Design review of a nanobody against a bacterial DUF4326 protein

The target was a bacterial DUF4326 domain-containing protein, possibly a single domain of it.

Target sequence: MTPQRIQRKRTKGWRMPPNTVSVTRPGKWGNPFTGVAAAANFKTWLAGNPVLNIHAGRPPSAEAIRAELAGKNLACWCKVGEPCHGDVLLEVANS

The site was mostly helical, with hydrophobic Leu46, Ala47, Ala62, Ile65, Val88 and Val92 among charged Lys43, Arg66, Asp87 and Glu91, plus a loop at Gly81 to Pro83.

Starting nanobody: QVQLQESGGGLVQAGGSLRLSCAASGSIKSFLFVDWDRQAPGKQRELVATIFSKGLTIYADSVKGRFTISRDNAKNTVYLQMNSLKPEDTAVYYCNALFTVNGDRLAFYWGQGTQVTVSS

Computed backbone of the complex, before any changes:
Amino acid sequence: MTPQRIQRKRTKGWRMPPNTVSVTRPGKWGNPFTGVAAAANFKTWLAGNPVLNIHAGRPPSAEAIRAELAGKNLACWCKVGEPCHGDVLLEVANS
Amino acid sequence: QVQLQESGGGLVQAGGSLRLSCAASGSIKSFLFVDWDRQAPGKQRELVATIFSKGLTIYADSVKGRFTISRDNAKNTVYLQMNSLKPEDTAVYYCNALFTVNGDRLAFYWGQGTQVTVSS
């Protein structure tokens, strides 16, 4: 089964599929950045950036991302196909 | 080292088209993704489009249906085809790439940017 990025819904009756981790705030895997630059900042932060570390703390390593998220679907409020840190996590986790 | 070089920017009238290129050179083994960001004066940098190593593409709502990101693996180049350009697309466009180093570190590289100016 290929892990996918999925959209969490607020609609009545929607529920989290099995083998799925939420990457929304306030959870461990939430994007600490907001606004129109959130997706770009998340990418730069993951690769290491002293300025962004001041604001967000140290990023998780690729090893930590793989250990916790490999093989799992990742759920976020963002529509599928729109910029989302969850797509970045999915790619790193399964690389 | 990795070098990313953007090209294809310029001045174009509203409704026109441009194709940006991001050519990668150096000792890159694999990209996780390549994206295009843009930044207009006085505004925050924003994501425009992403292409992942496995072919998934992502677009900002403001460019969906008008811009297409694509990859030519033989040329080690990623393209951004920009159609139906509007004055609000005026910005410096940056190509960025994320890849793994030695299997467990992430490295992010970006180009110097290419100016796109859309006149009415």
């Amino acid at each position: 089964m290929t892990p996918q990025r999925i959209q969490r819904k607020r609609t009545k009756g929607w529920r989290m599929p099995p083998n799925t981790v939420s990457v929304t705030r306030p959870g461990k895997w939430g994007n600490p950045f907001t606004g129109v630059a959130a997706a770009a900042n998340f990418k730069t932060w993951l690769a290491g950036n002293p300025v962004l570390n001041i604001h967000a703390g140290r990023p998780p390593s690729a090893e930590a991302i793989r250990a916790e998220l490999a093989g799992k679907n990742l759920a976020c409020w963002c529509k599928v196909g729109e910029p989302c840190h969850g797509d970045v996590l999915l790619e790193v986790a399964n690389s | 080292q990795v070098q990313l070089q953007e090209s294809g920017g310029g001045l174009v009238q509203a409704g026109g088209s441009l194709r940006l290129s991001c050519a990668a050179s150096g000792s890159i083994k694999s990209f996780l993704f390549v994206d295009w960001d843009r930044q207009a004066p006085g505004k925050q940098r924003e994501l425009v489009a992403t292409i992942f190593s496995k072919g998934l593409t992502i677009y900002a709502d403001s460019v969906k249906g008008r811009f297409t990101i694509s990859r030519d693996n033989a040329k080690n180049t990623v393209y951004l085809q920009m159609n139906s350009l509007k004055p609000e697309d005026t910005a410096v466009y940056y190509c960025n790439a994320l890849f793994t180093v030695n299997g467990d570190r992430l490295a992010f590289y970006w180009g110097q940017g290419t100016q796109v100016t859309v006149s009415s």

Numbering is sequential along each chain and follows no antibody scheme. All structures and binding outcomes here came from computation, and none was measured.

Step 1. Phe33Tyr added a hydroxyl to a binder CDR1 ring that lay against target Lys43 and Val88. The variant ranked worse than the start, which remained the working design. It could not be placed reliably, but burying a polar group near Val88 may have been costly.

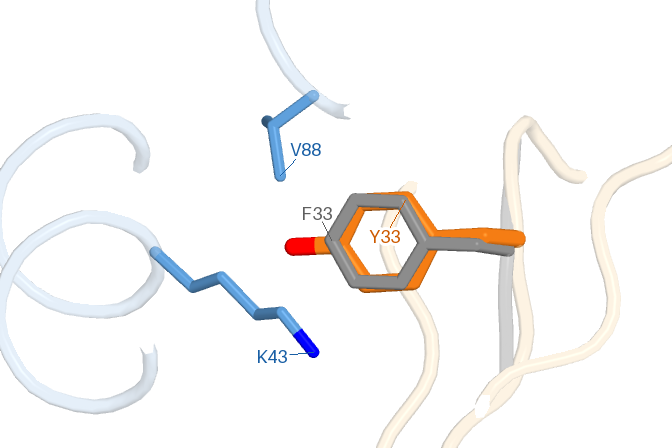
Phe33Tyr, with the old side chain gray, the new one orange, and target Lys43 and Val88 blue. Each close-up shows one of several predicted models, with close polar atoms joined by dashes; some don't hold up in repeat predictions, and the text doesn't count them.

Step 2. Leu32Pro replaced a CDR1 leucine touching target Glu91 and Val92. The mutation was predicted to be deleterious. Proline only grazed Glu91, and binder Thr50 lost its hydrogen bond to target Lys43. These losses apparently outweighed new contacts from binder Phe33 and Asp104.

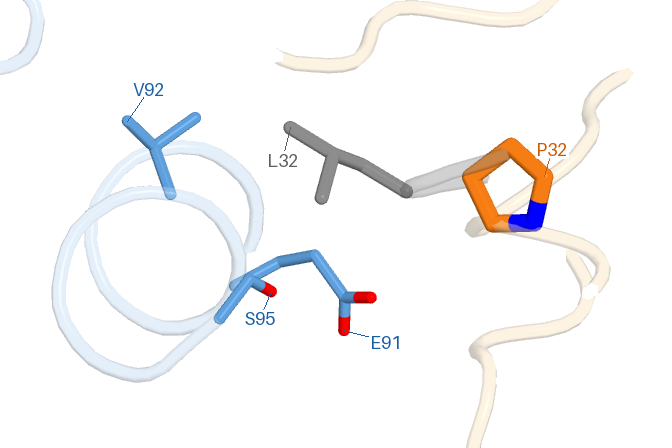
Leu32Pro beside target Glu91, Val92 and Ser95.

Step 3. Phe52Tyr and Leu106Pro changed a CDR2 ring resting on target Asp87 and Glu91 and a CDR3 leucine on target Leu46, Ala47 and Ala62. The pair ranked far worse. No dependable pose emerged; proline may have distorted CDR3, although the effects could not be separated.

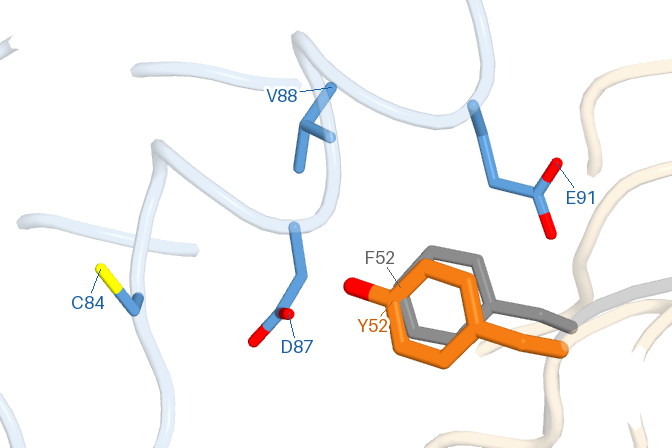
Phe52Tyr with target Asp87, Val88 and Glu91.

Step 4. Asp35Phe replaced the CDR1 aspartate that formed a salt bridge with target Lys43. It was expected to reduce affinity greatly. The binding mode became uncertain, probably because a bulky, uncharged ring could not pair with the lysine's positive charge.

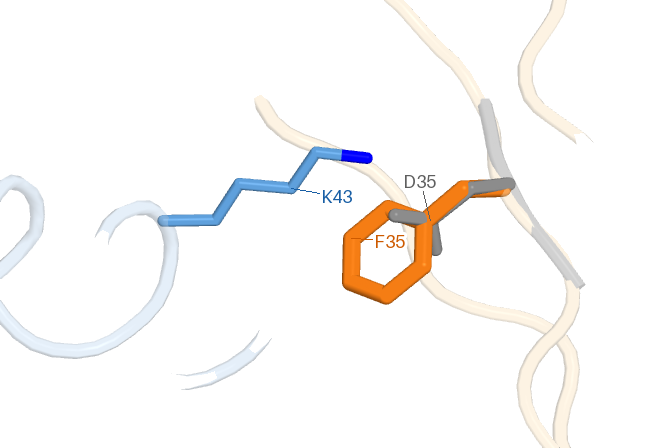
Asp35Phe near target Lys43, with the variant laid onto the earlier design's pose.

Step 5. Phe33Tyr and Phe52Leu altered the binder rings contacting target Lys43 and Val88, and Asp87 and Glu91, respectively. This variant ranked worse and had no trustworthy placement. Phe33Tyr alone had fared similarly, so little could be inferred about the leucine.

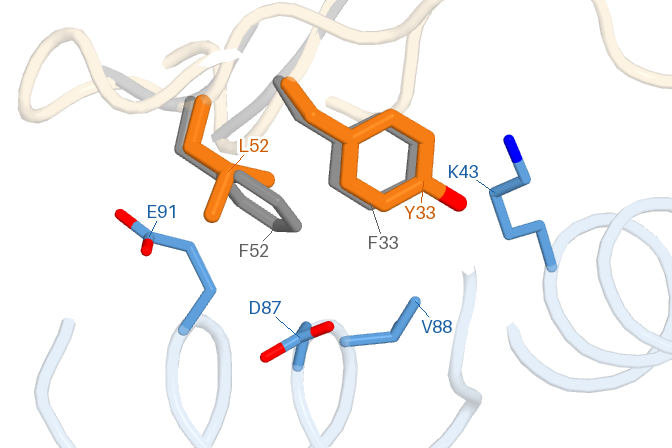
Phe33Tyr and Phe52Leu with target Lys43, Asp87, Val88 and Glu91.

Step 6. Gly103Asp and Leu106Ile both fell in CDR3, where the glycine backbone hydrogen-bonded to target Arg66 and the leucine met target Leu46, Ala47 and Ala62. Together they were predicted to be deleterious. The new contacts were unresolved; losing glycine's flexibility or adding a β-branched side chain might have strained the loop.

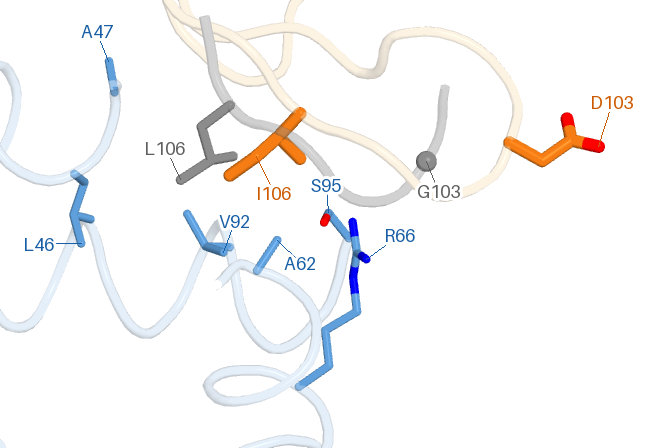
Gly103Asp and Leu106Ile with target Leu46, Ala47, Ala62 and Arg66.

Step 7. Phe108Asn put a small amide in place of a CDR3 ring touching target Ala47. The change was predicted to be neutral and was not kept. Asparagine still reached Ala47, and binder Gln44 gained contact with target Ala37. The ring therefore seemed dispensable.

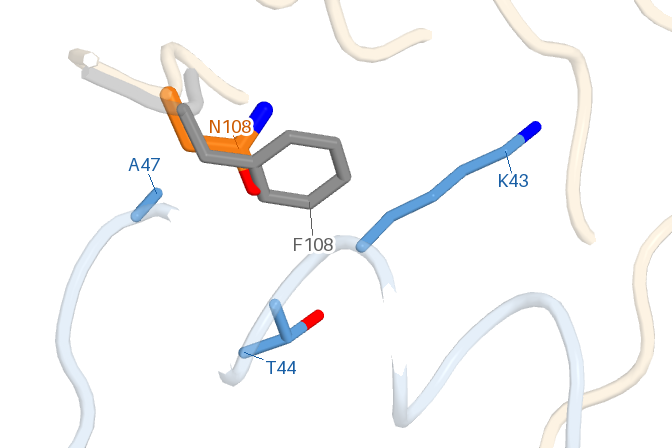
Phe108Asn near target Lys43, Thr44 and Ala47.

Step 8. Phe33Tyr and Phe108Trp enlarged binder rings, the first against target Lys43 and Val88, the second against Ala47. A large reduction in affinity was expected. The complex could not be modelled with confidence, but the penalty exceeded that of Phe33Tyr alone, suggesting that tryptophan was too bulky in this combination.

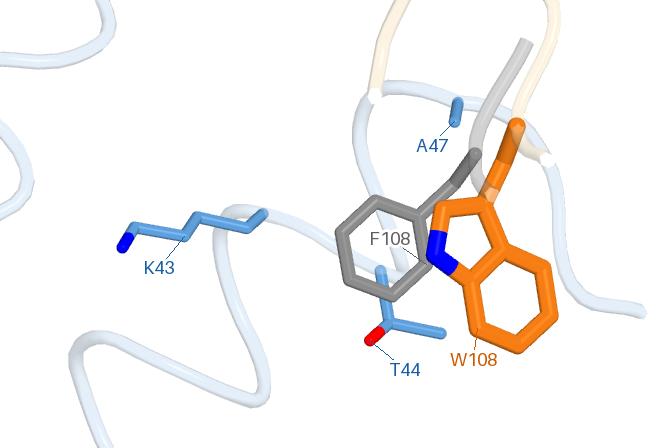
Phe108Trp near target Lys43, Thr44 and Ala47.

Step 9. Thr50Glu and Leu106Phe changed a CDR2 threonine hydrogen-bonded to target Lys43 and the CDR3 leucine on target Leu46, Ala47 and Ala62. The variant ranked better and became the working design. Glu50 formed a salt bridge with Lys43, while Phe106 kept the leucine's contacts and added target Ser61, Ile65 and Val92. Binder Phe52 also reached target Val88, and binder Asp104 made a backbone hydrogen bond with target Ala62. Charge pairing, fuller hydrophobic packing or both could explain the gain.

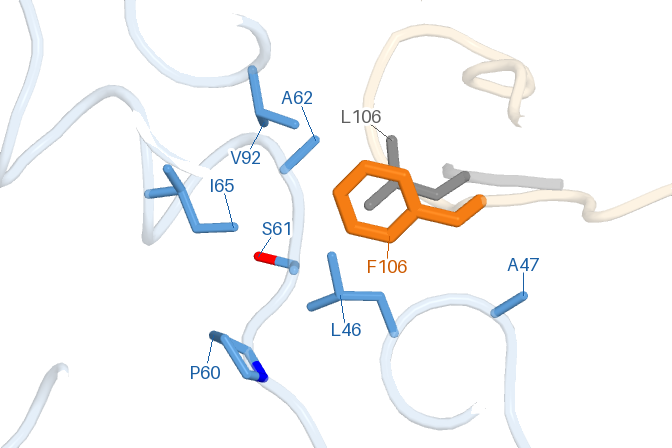
Leu106Phe among target Leu46, Ala47, Ser61, Ala62, Ile65 and Val92.

Step 10. Asp35Tyr and Phe52Lys replaced the binder aspartate paired with target Lys43 and the ring covering target Asp87, Val88 and Glu91. They were predicted to be strongly deleterious, and no reliable pose was found. Losing the salt bridge probably hurt, as in step 4, and a lysine near the target's acids did not rescue the variant.

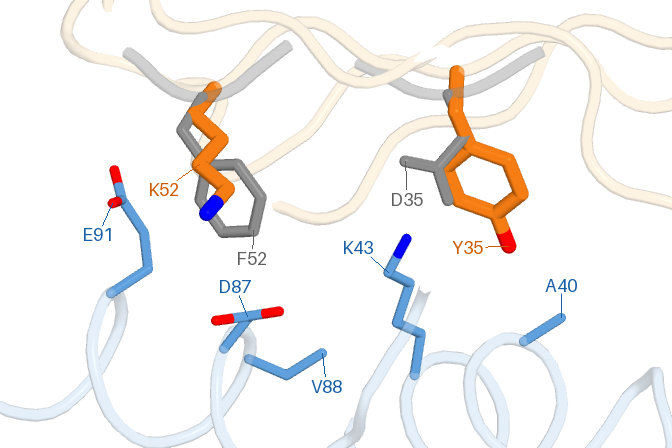
Asp35Tyr and Phe52Lys with target Lys43, Asp87, Val88 and Glu91.

Step 11. Tyr59Met and Phe106Gln changed a CDR2 residue sharing a backbone hydrogen bond with target Gly81 and the ring on the target's hydrophobic patch around Leu46, Ile65 and Val92. The result ranked far worse, with its placement uncertain. Polar glutamine likely suited that patch poorly, though methionine may have contributed.

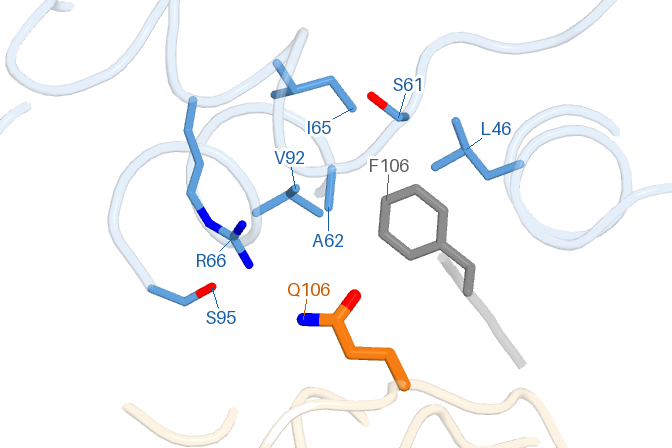
Phe106Gln, laid onto the earlier design's pose, with target Leu46, Ala62, Ile65 and Val92.

Step 12. Leu98Phe enlarged a CDR3 residue that only brushed target Lys43 and Ala47. It was expected to enhance affinity and joined the working design. The ring settled against target Lys43 and Leu46, probably filling space that leucine had left open. Lysine's long hydrocarbon stem can support such packing while its tip pairs with acids.

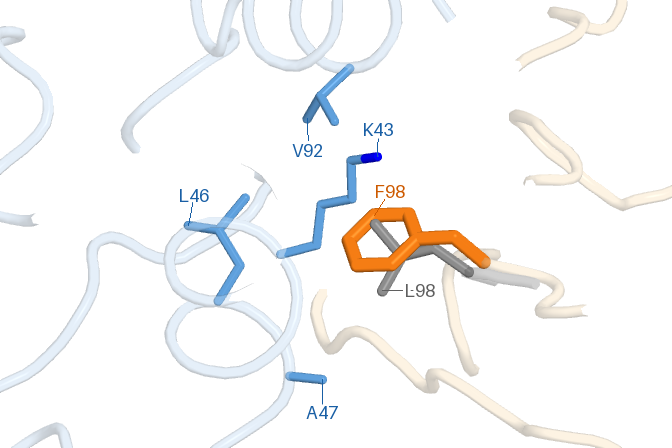
Leu98Phe with target Lys43, Leu46, Ala47 and Val92.

Step 13. Phe33Gly and Phe52Val exchanged the binder rings on target Lys43 and Val88, and on Asp87 and Glu91, for smaller residues. This combination ranked far worse. No convincing complex emerged, plausibly because too much packing surface had gone.

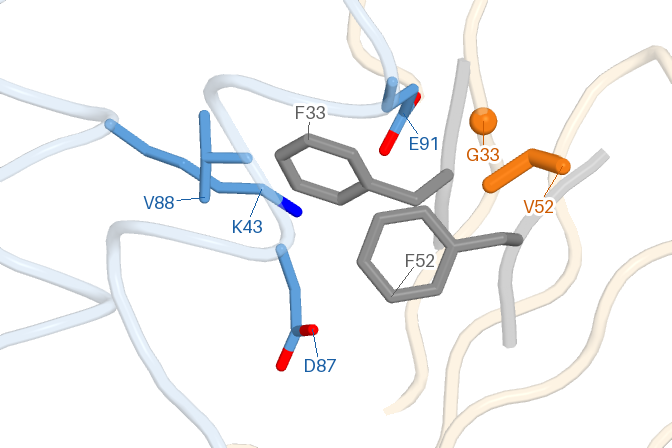
Phe33Gly and Phe52Val with target Lys43, Asp87, Val88 and Glu91.

Step 14. Leu32Val and Ile58Tyr changed a CDR1 leucine then touching target Glu91 and a CDR2 isoleucine along target Gly81, Glu82 and Pro83. Predicted to be beneficial, the pair was carried forward. Val32 contacted target Glu91 and Val92, and Tyr58 covered the same loop as before. The backbones of binder Ser53 and Lys54 gained hydrogen bonds to Glu91, and binder Asp61 no longer sat near the like charge of target Glu82. A small shift in seating may have helped, but neither mutation was tested alone.

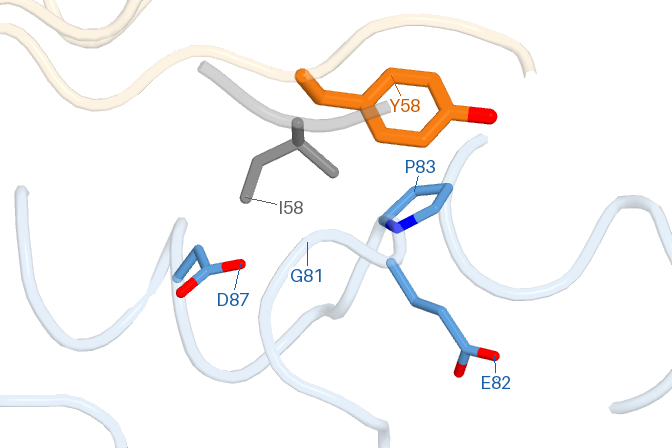
Ile58Tyr beside target Gly81, Glu82, Pro83 and Asp87.

Step 15. Glu50Thr and Phe106Ile replaced the binder glutamate paired with target Lys43 and the ring on the target's hydrophobic patch. Affinity was expected to be sharply reduced. The pose was unreliable, but giving up both a salt bridge and broad aromatic packing was the likely cause.

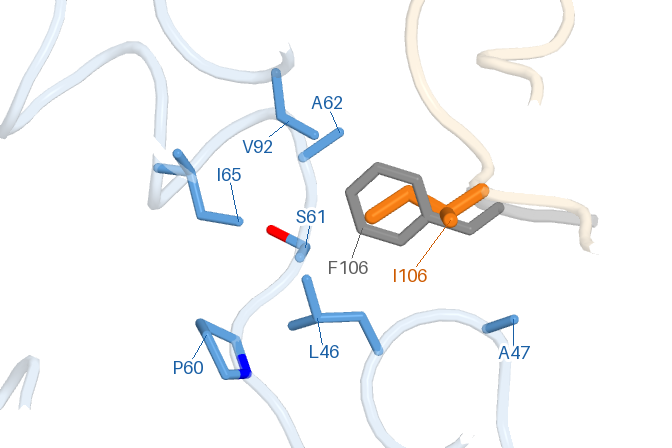
Phe106Ile among target Leu46, Ala47, Ala62, Ile65 and Val92.

Step 16. Thr100Ile and Phe108Thr altered CDR3, where the threonine scarcely reached target Ala62 and Arg66 and the ring by then lay on target Lys43. The variant ranked better and became the working design. Ile100 rested against target Ala62, and Thr108 against target Ala47. Added nonpolar contact at position 100 may have helped, although the smaller residue at 108 could also have mattered.

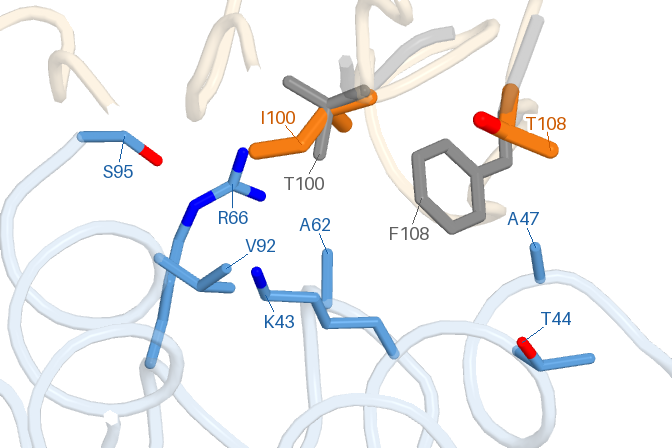
Thr100Ile and Phe108Thr with target Lys43, Ala47, Ala62 and Arg66.

Step 17. Leu56Ile and Phe106Leu changed a CDR2 leucine touching target Asp87 and the CDR3 ring on the target's hydrophobic patch. The pair was predicted to be deleterious and was dropped. Ile56 made no stable contact, and Leu106 retained only target Leu46, Ala62 and Val92. Binder Ile100 lost target Ala62, although binder Phe98 gained target Ala47. Thinner packing overall was the probable reason.

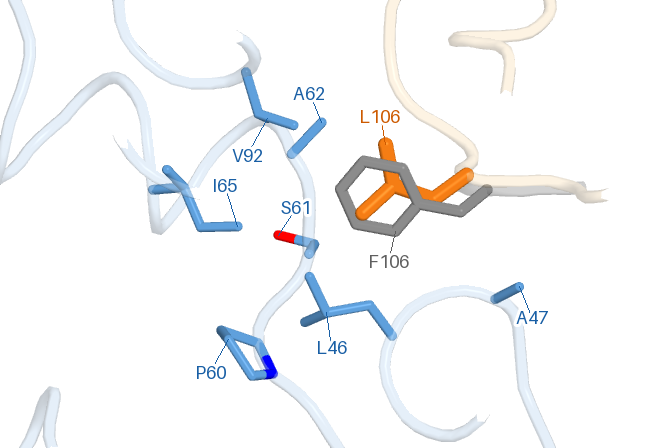
Phe106Leu among target Leu46, Ala47, Ala62, Ile65 and Val92.

The best design was that of step 16, carrying Leu32Val, Thr50Glu, Ile58Tyr, Leu98Phe, Thr100Ile, Leu106Phe and Phe108Thr. It ranked far better than the start, and its interface was predicted with confidence.

Final nanobody: QVQLQESGGGLVQAGGSLRLSCAASGSIKSFVFVDWDRQAPGKQRELVAEIFSKGLTYYADSVKGRFTISRDNAKNTVYLQMNSLKPEDTAVYYCNAFFIVNGDRFATYWGQGTQVTVSS

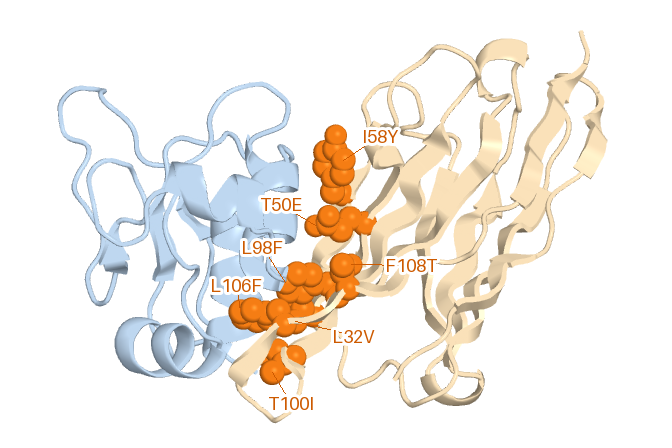
The final complex, with the target pale blue, the binder pale orange and side chains differing from the start as orange spheres.

The predictions favored a binder that surrounded target Lys43, with Asp35 and Glu50 pairing with its charge and Phe33 and Phe98 packed alongside. They also favored binder Phe106 on the target patch around Leu46, Ile65 and Val92, and binder Phe52 over target Asp87, Val88 and Glu91, with neighboring CDR2 residues hydrogen-bonding to Glu91. Binder Val32, Tyr58 and Ile100 supplied further packing, and a small polar residue sufficed at 108.

Single mutations argued against tyrosine at binder position 33, proline at 32 and an aromatic ring in place of Asp35. Every variant that replaced binder Phe52, Glu50 or Phe106 also ranked worse, so the predictions favored keeping them, though that evidence came only from paired mutations.